The starting design was a 90-residue minibinder that lay against a Methanosarcina toxin of the RelE/ParE family, part of a type II toxin-antitoxin system. All structures and binding effects described here were computed, not measured.

Target sequence: MTYRVAVHSSVRKNLKKLYKLDRPAYDYVKARLRLLAYKPEMGYPLEAEFGGKWRIHIGPFVLIYTFDKVNSTLTLLVFEHYTRAYDMDTAYA

Starting binder sequence: SEAEARARYERALARYRRAYRRALRRARTPEQRRQFEEVERRAASYTDFQEKQRMNRLWVSEMEDILGIDLFADDDDGPFRRDFFDDMNQ

Structure prediction before any mutation:
Amino acid sequence: MTYRVAVHSSVRKNLKKLYKLDRPAYDYVKARLRLLAYKPEMGYPLEAEFGGKWRIHIGPFVLIYTFDKVNSTLTLLVFEHYTRAYDMDTAYA
Amino acid sequence: SEAEARARYERALARYRRAYRRALRRARTPEQRRQFEEVERRAASYTDFQEKQRMNRLWVSEMEDILGIDLFADDDDGPFRRDFFDDMNQ
């Protein structure tokens, strides 16, 4: 039912930093990620050259992720503030 | 309460200022130092304390990019890992 959450090392680093530097923002992001683990299709699928990847905005942050129904795993690939994700938004738009 | 939010902000700001000092000591080239001074100048332009708190983490990330390092790599990971991974994945 709920997908297991796995994270790329860069996402782990950014989540840890948010946990340490801005706890209210971290709590909000964690709550949204829990909801995403229940319903990963609530985001937006990316274009074919990025096939299988999805995008969702969580407050001012951009999240790029994948999920696999067979093994029930949600994998977080990129997590960045929109001002630092400009090139990623262009690449993944 | 508002008093608790302000105290939380001030502690976060102290952490950001310590990170700035640590990063500045690791800047090895005049260009890196100039980049750090520009980051600090932009940070100083904000006067709203809640917005400044939200922007401080972006400036820490920018400094890490300039240096190519993780300024918090040595910090204890246990509390974060327990709160995120253990709780999220049960």

The binder's first and third helices met the target around Leu21, with the third also reaching target Lys17, His81 and Arg84. An acidic binder loop ran past target Lys13, Lys16 and Lys20. The fourth helix laid phenylalanines and a methionine on a patch that included target Val5, Leu15, Tyr26 and Leu33, while its aspartates paired with basic residues around the edge.

The first design combined p.Asp75Tyr and p.Asp87Glu, which left the predicted hold on the target looser than at the start. Binder Asp75 had formed a salt bridge with target Lys20, and binder Asp87 with target Lys30 and Arg34. Removing one charge or lengthening the other side chain may have disturbed these pairings, but the variant could not be placed reliably.

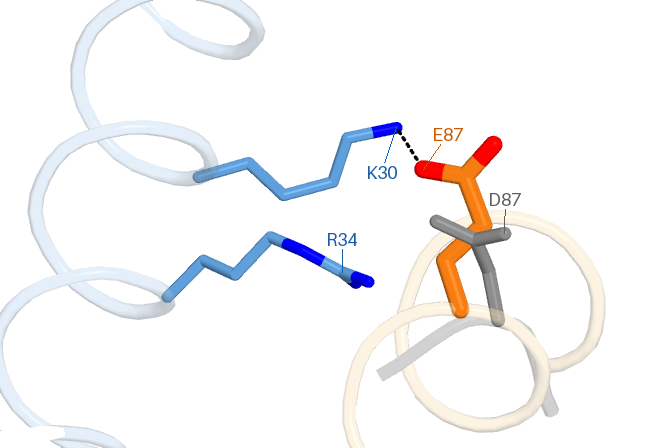
The p.Asp87Glu site, with the old side chain in gray, the new one in orange, and target Lys30 and Arg34 in blue. Here and below, any dashes link polar atoms that lie close in one sampled model; some don't hold up in repeat predictions, and the text doesn't count them.

By the model's reckoning, the design with p.Glu62Gln and p.Phe80Arg was a far weaker binder than the start. Binder Glu62 had only grazed target Arg84, whereas binder Phe80 had nestled among target Leu15, Lys16, Tyr19 and Tyr26. Arginine plausibly suited that greasy, positively charged setting poorly, although no dependable pose emerged and neither mutation was tested alone.

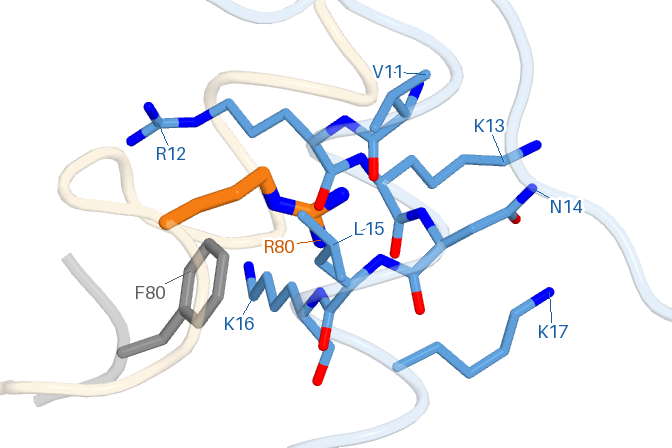
The p.Phe80Arg variant laid onto the earlier pose, beside target residues Val11 to Lys17.

Our model estimated that p.Asp70Arg greatly diminished binding. In the binder's loop, Asp70 had rested against target Lys13. The new arrangement was uncertain, but repulsion between arginine and this lysine-rich stretch was a likely cause.

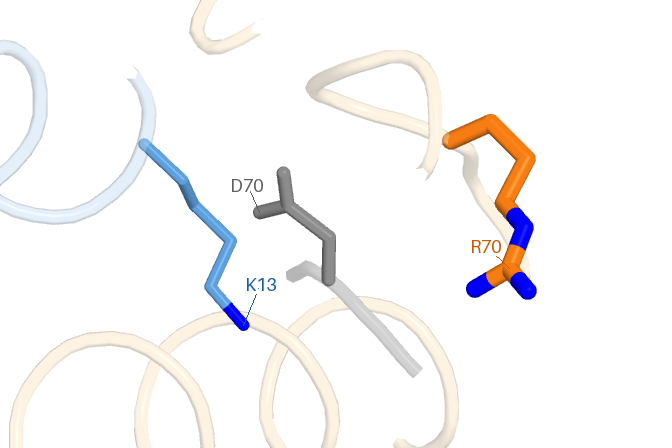
The p.Asp70Arg variant laid onto the earlier pose, near target Lys13.

Given p.Asp75Trp and p.Pro79Met, the next design was expected to fall far short of the start in binding. Binder Asp75 had held target Lys16 through its backbone and Lys20 through its charge, while binder Pro79 had touched target Tyr19. No trustworthy complex was obtained. Both designs with an aromatic residue at position 75 had now fared poorly, although each carried another mutation that could have been responsible.

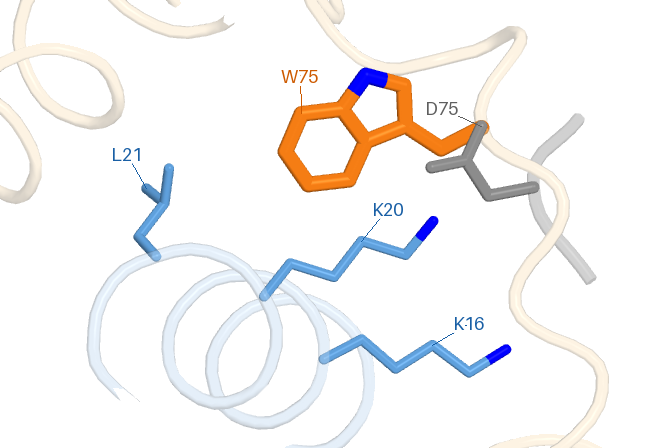
The p.Asp75Trp site with target Lys16, Lys20 and Leu21.

The mutation p.Ser61Tyr loosened the modelled grip, so the starting design remained the current lead. Binder Ser61, in the third helix, had hydrogen-bonded to target Lys17 and lain against target Arg84. A tyrosine ring may have been too large for that space, though the variant's position was too uncertain to confirm this.

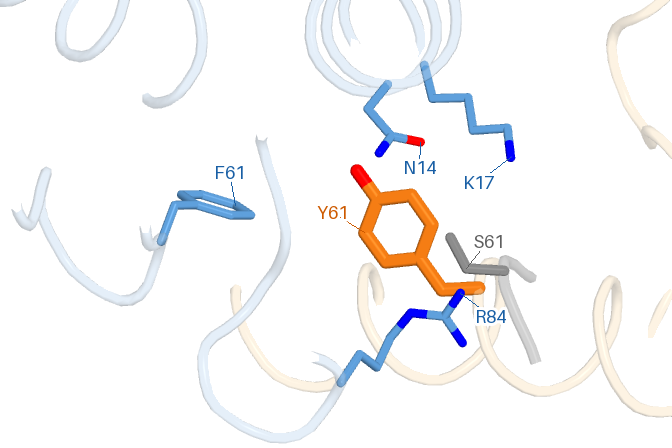
The p.Ser61Tyr site among target Asn14, Lys17, Phe61 and Arg84.

The model judged the design with p.Arg15Glu and p.Tyr16Phe a far stronger binder, and it became the current lead. In the first helix, Arg15 had hydrogen-bonded to the backbone of target Lys20; glutamate formed a salt bridge with that lysine instead. Binder Phe16 only brushed target Leu21, against which the tyrosine had packed, and binder Arg8 gained a salt bridge with target Asp27. Replacing a like charge with an opposite one beside the lysine was an attractive explanation, but the two mutations were not separated.

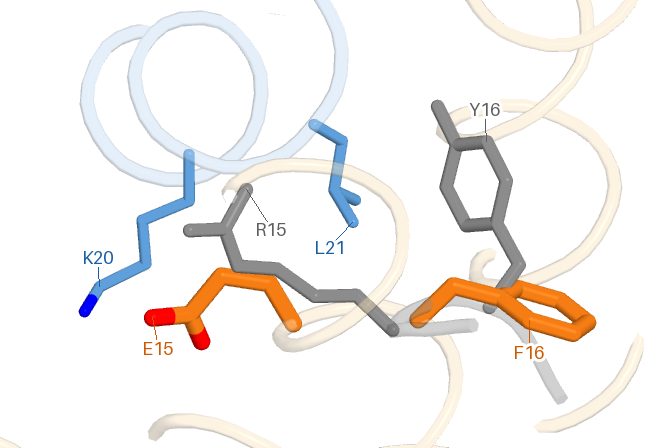
The p.Arg15Glu and p.Tyr16Phe sites with target Lys20 and Leu21.

The calculation indicated that adding p.Ala12Ser boosted binding, and this mutation was also carried forward. Serine kept the alanine's contact with target Leu21 and added a hydrogen bond to its backbone, while binder Asn56 lost its own bond to that residue. The small hydroxyl may have anchored the first helix better, though this exchange alone did not clearly explain the gain.

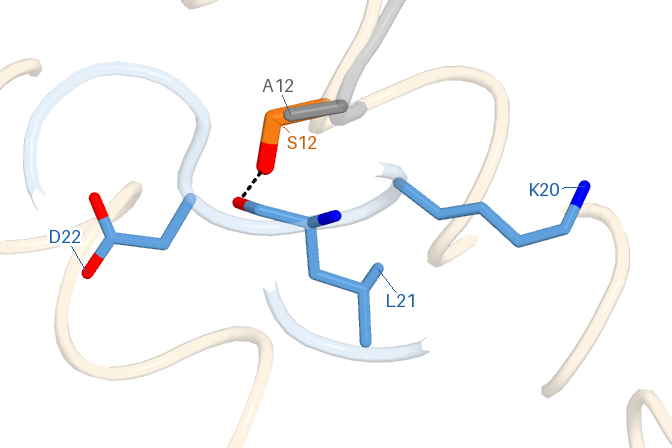
The p.Ala12Ser site beside target Lys20, Leu21 and Asp22.

With p.Arg57Tyr, the design was expected to surpass the current lead in binding, and it took that place. The arginine, in the third helix, had lain against target Lys17, Leu18, Leu21, Phe61 and His81. Tyrosine packed against target Asn14, Lys17, Leu18 and Phe61, and hydrogen-bonded to target Asn14 and Glu80. A neutral ring with a polar tip seemed to satisfy both the oily and the polar parts of this pocket.

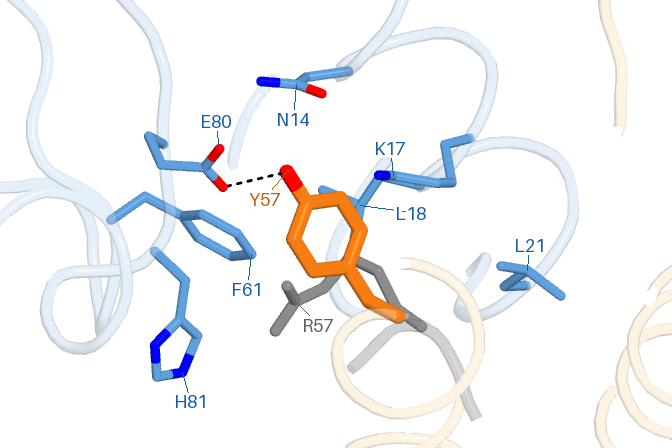
The p.Arg57Tyr site among target Asn14, Lys17, Leu18, Phe61 and Glu80.

In the fourth helix, p.Phe84Ile left the predicted hold about as it was and was not retained. Phenylalanine had reached target Val5, Leu15, Tyr26 and Leu33, whereas isoleucine reached only Tyr26, and some neighboring contacts also lapsed. The contacts did not explain why so much lost packing was tolerated.

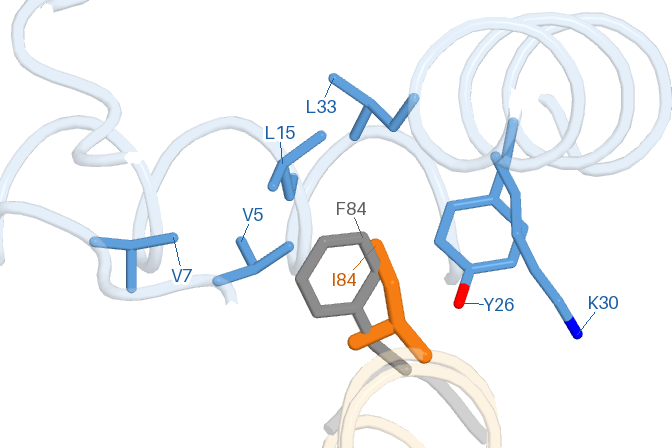
The p.Phe84Ile site with target Val5, Leu15, Tyr26 and Leu33.

By the model's reckoning, the p.Phe72Tyr design was about as good a binder as the current lead, which stayed in place. Either loop residue lay across target Lys17, Lys20 and Leu21 and bonded through its backbone to target Lys16. The added hydroxyl found no partner, and binder Ser12 lost its hydrogen bond.

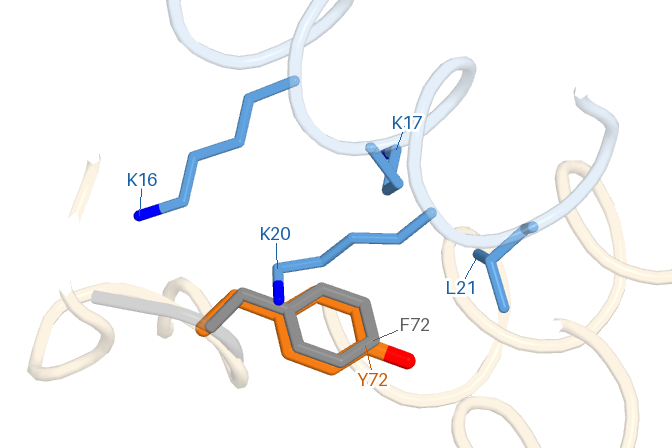
The p.Phe72Tyr site with target Lys16, Lys17, Lys20 and Leu21.

Our model estimated that p.Ser12Gln did not appreciably change binding, so serine stayed. The longer glutamine extended along target Leu21, Asp22 and Arg23, bonding to the backbone of Arg23 in place of Leu21. One backbone anchor apparently served as well as the other.

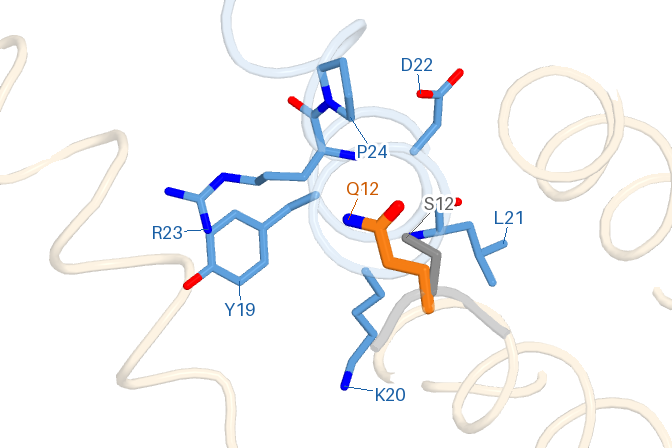
The p.Ser12Gln site alongside target Leu21, Asp22 and Arg23.

Given p.Tyr57Arg and p.Asp70Glu, the design was expected to bind far less well than the current lead. The restored arginine lacked tyrosine's hydrogen bonds to target Asn14 and Glu80, and binder Asn56, Leu58 and Pro79 also lost contacts. Binder Glu70 gained a salt bridge with target Lys13. The result agreed with the earlier preference for tyrosine, but the glutamate's own effect remained unknown.

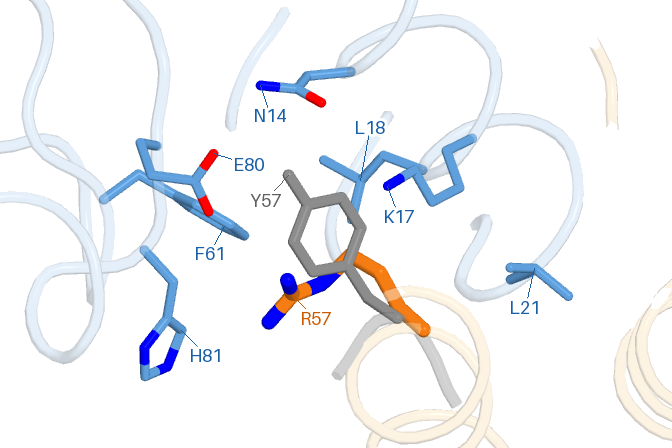
The p.Tyr57Arg site among target Asn14, Leu18, Leu21, Phe61, Glu80 and His81.

The mutation p.Phe72Asp left the computed grip much the same and was not adopted. Aspartate gave up the ring's packing but kept the backbone hydrogen bond to target Lys16 and paired with target Lys20. Binder Asp70 also gained a salt bridge with target Lys13, so charge attraction may have compensated for the lost nonpolar contact.

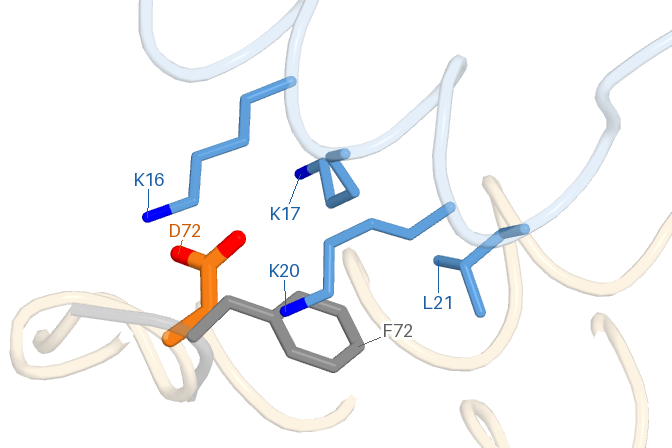
The p.Phe72Asp site facing target Lys16, Lys17, Lys20 and Leu21.

The model rated the p.Asp77Ala design roughly as good a binder as the current lead, which was kept. Binder Asp77 had formed salt bridges with target Arg12 and Lys16, both of which alanine scarcely reached. Such pairs may contribute little overall when water can solvate the separated charges.

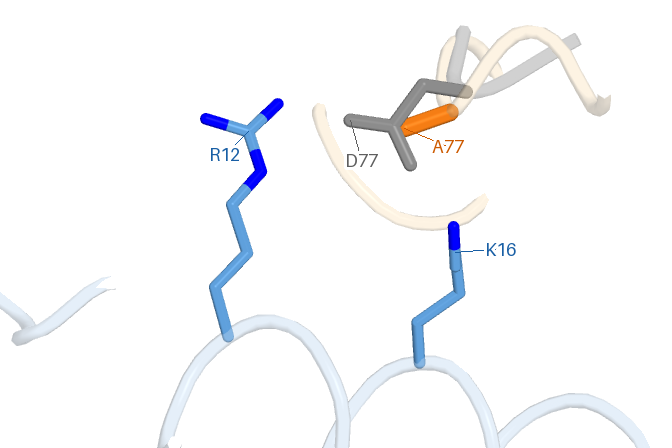
The p.Asp77Ala site near target Arg12 and Lys16.

The calculation suggested that p.Phe72Ile made little difference to binding, and phenylalanine remained. Isoleucine preserved the packing against target Lys17, Lys20 and Leu21 without the backbone bond to target Lys16. Evidently no single interaction of this loop residue was indispensable.

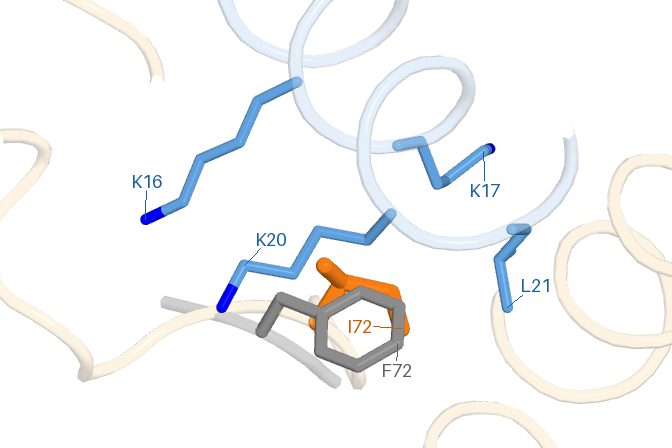
The p.Phe72Ile site beside target Lys16, Lys17, Lys20 and Leu21.

With p.Tyr57Glu, predicted binding fell far short of the current lead's. Glutamate formed a salt bridge with target Lys17 and touched target Leu18 and Leu21, but it lost the contact with target Phe61 and the hydrogen bonds to target Asn14 and Glu80. A carboxylate was probably costly in a partly nonpolar pocket that already held an acid.

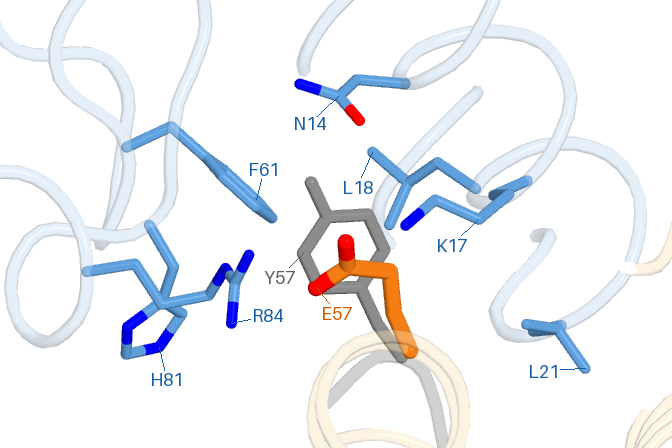
The p.Tyr57Glu site among target Asn14, Lys17, Leu18, Leu21 and Phe61.

At the same position, p.Tyr57Trp left the modelled hold looser than that of the current lead. Tryptophan kept tyrosine's packing partners and spread onto target Glu80, His81 and Arg84. It bonded to the backbone of target Asn14, but no longer to Glu80. Broader contact apparently could not replace a well-placed hydroxyl.

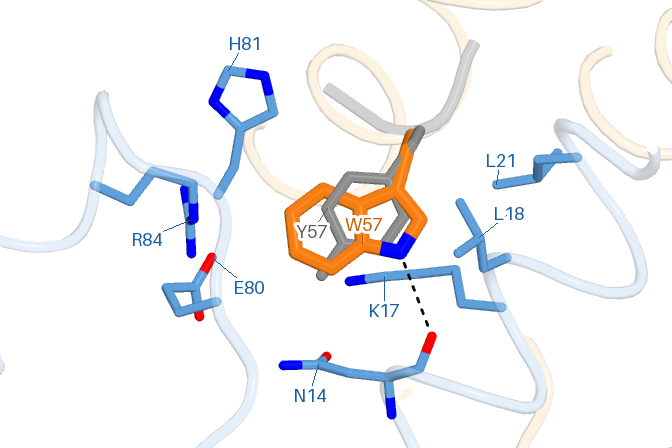
The p.Tyr57Trp site with target Asn14, Lys17, Leu18, Glu80, His81 and Arg84.

By the model's reckoning, the p.Phe85Leu design bound about as well as the current lead and did not displace it. Leucine, in the fourth helix, still touched target Val7 but no longer target Arg12, and binder Phe84 slipped away from target Val5. A smaller hydrophobic side chain seemed sufficient here.

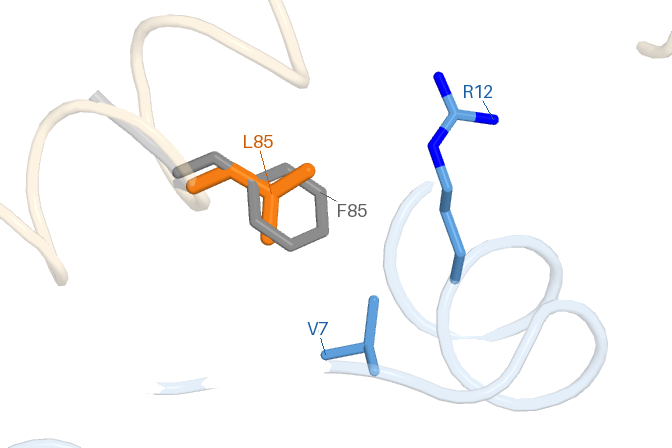
The p.Phe85Leu site near target Val7 and Arg12.

Our model estimated that p.Phe80Ala with p.Arg81Lys left binding essentially unchanged, and neither was kept. Alanine still touched target Lys16 and Tyr19 but lost target Leu15 and Tyr26. Binder Arg81 had sat near the like charge of target Arg12, whereas lysine made no lasting contact, and binder Asp77 lost its salt bridge to that arginine. Relief of repulsion may have offset these losses, or the ring may have mattered less than its contacts suggested.

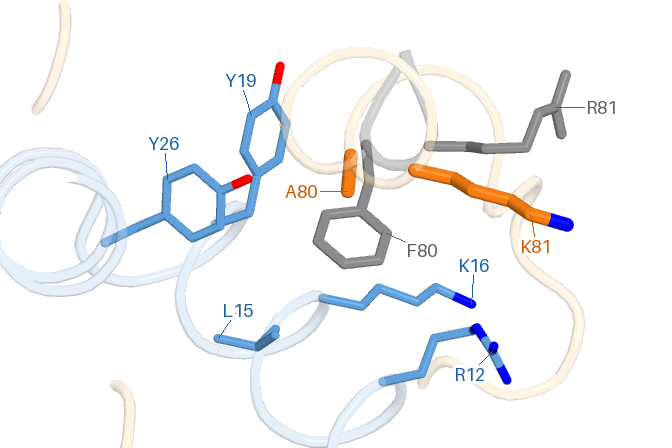
The p.Phe80Ala and p.Arg81Lys sites with target Arg12, Leu15, Lys16, Tyr19 and Tyr26.

The best design of the series carried p.Ala12Ser, p.Arg15Glu, p.Tyr16Phe and p.Arg57Tyr. It was predicted to bind far better than the start, and its interface was modelled with confidence.

Final binder sequence: SEAEARARYERSLAEFRRAYRRALRRARTPEQRRQFEEVERRAASYTDFQEKQRMNYLWVSEMEDILGIDLFADDDDGPFRRDFFDDMNQ

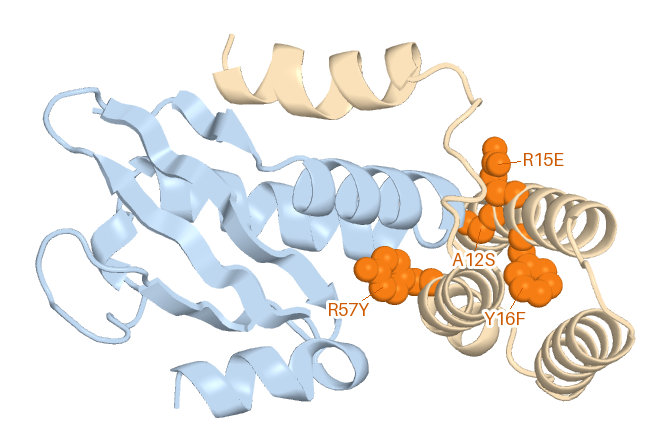
The whole final complex, with the target in pale blue, the binder in pale orange and the side chains that differ from the start as orange spheres.

The predictions most clearly favored tyrosine at binder position 57, where its ring lay against target Leu18 and Phe61 and it hydrogen-bonded to target Asn14 and Glu80. In the first helix, they favored a hydrogen-bonding residue at position 12, either serine or glutamine, within reach of the target's backbone. They also favored binder Glu15 and Phe16 as a pair, with the acid facing target Lys20.

The fourth helix supplied a broad hydrophobic face edged with acids, yet it accepted smaller nonpolar residues at positions 84 and 85, alanine at 77, and alanine at 80 when lysine occupied 81. Loop position 72 accepted aromatic, branched or acidic side chains. These changes were tolerated in separate designs and might not be tolerated together.

The predictions argued against arginine, glutamate or tryptophan at binder position 57, a bulky ring at 61 and a positive charge at 70. Aromatic residues at 75 and arginine at 80 were also suspect, though only from paired mutations. Overall, the binder they favored kept a small serine at 61, turned acidic side chains toward the target's lysines and filled the mixed polar and nonpolar pocket with tyrosine.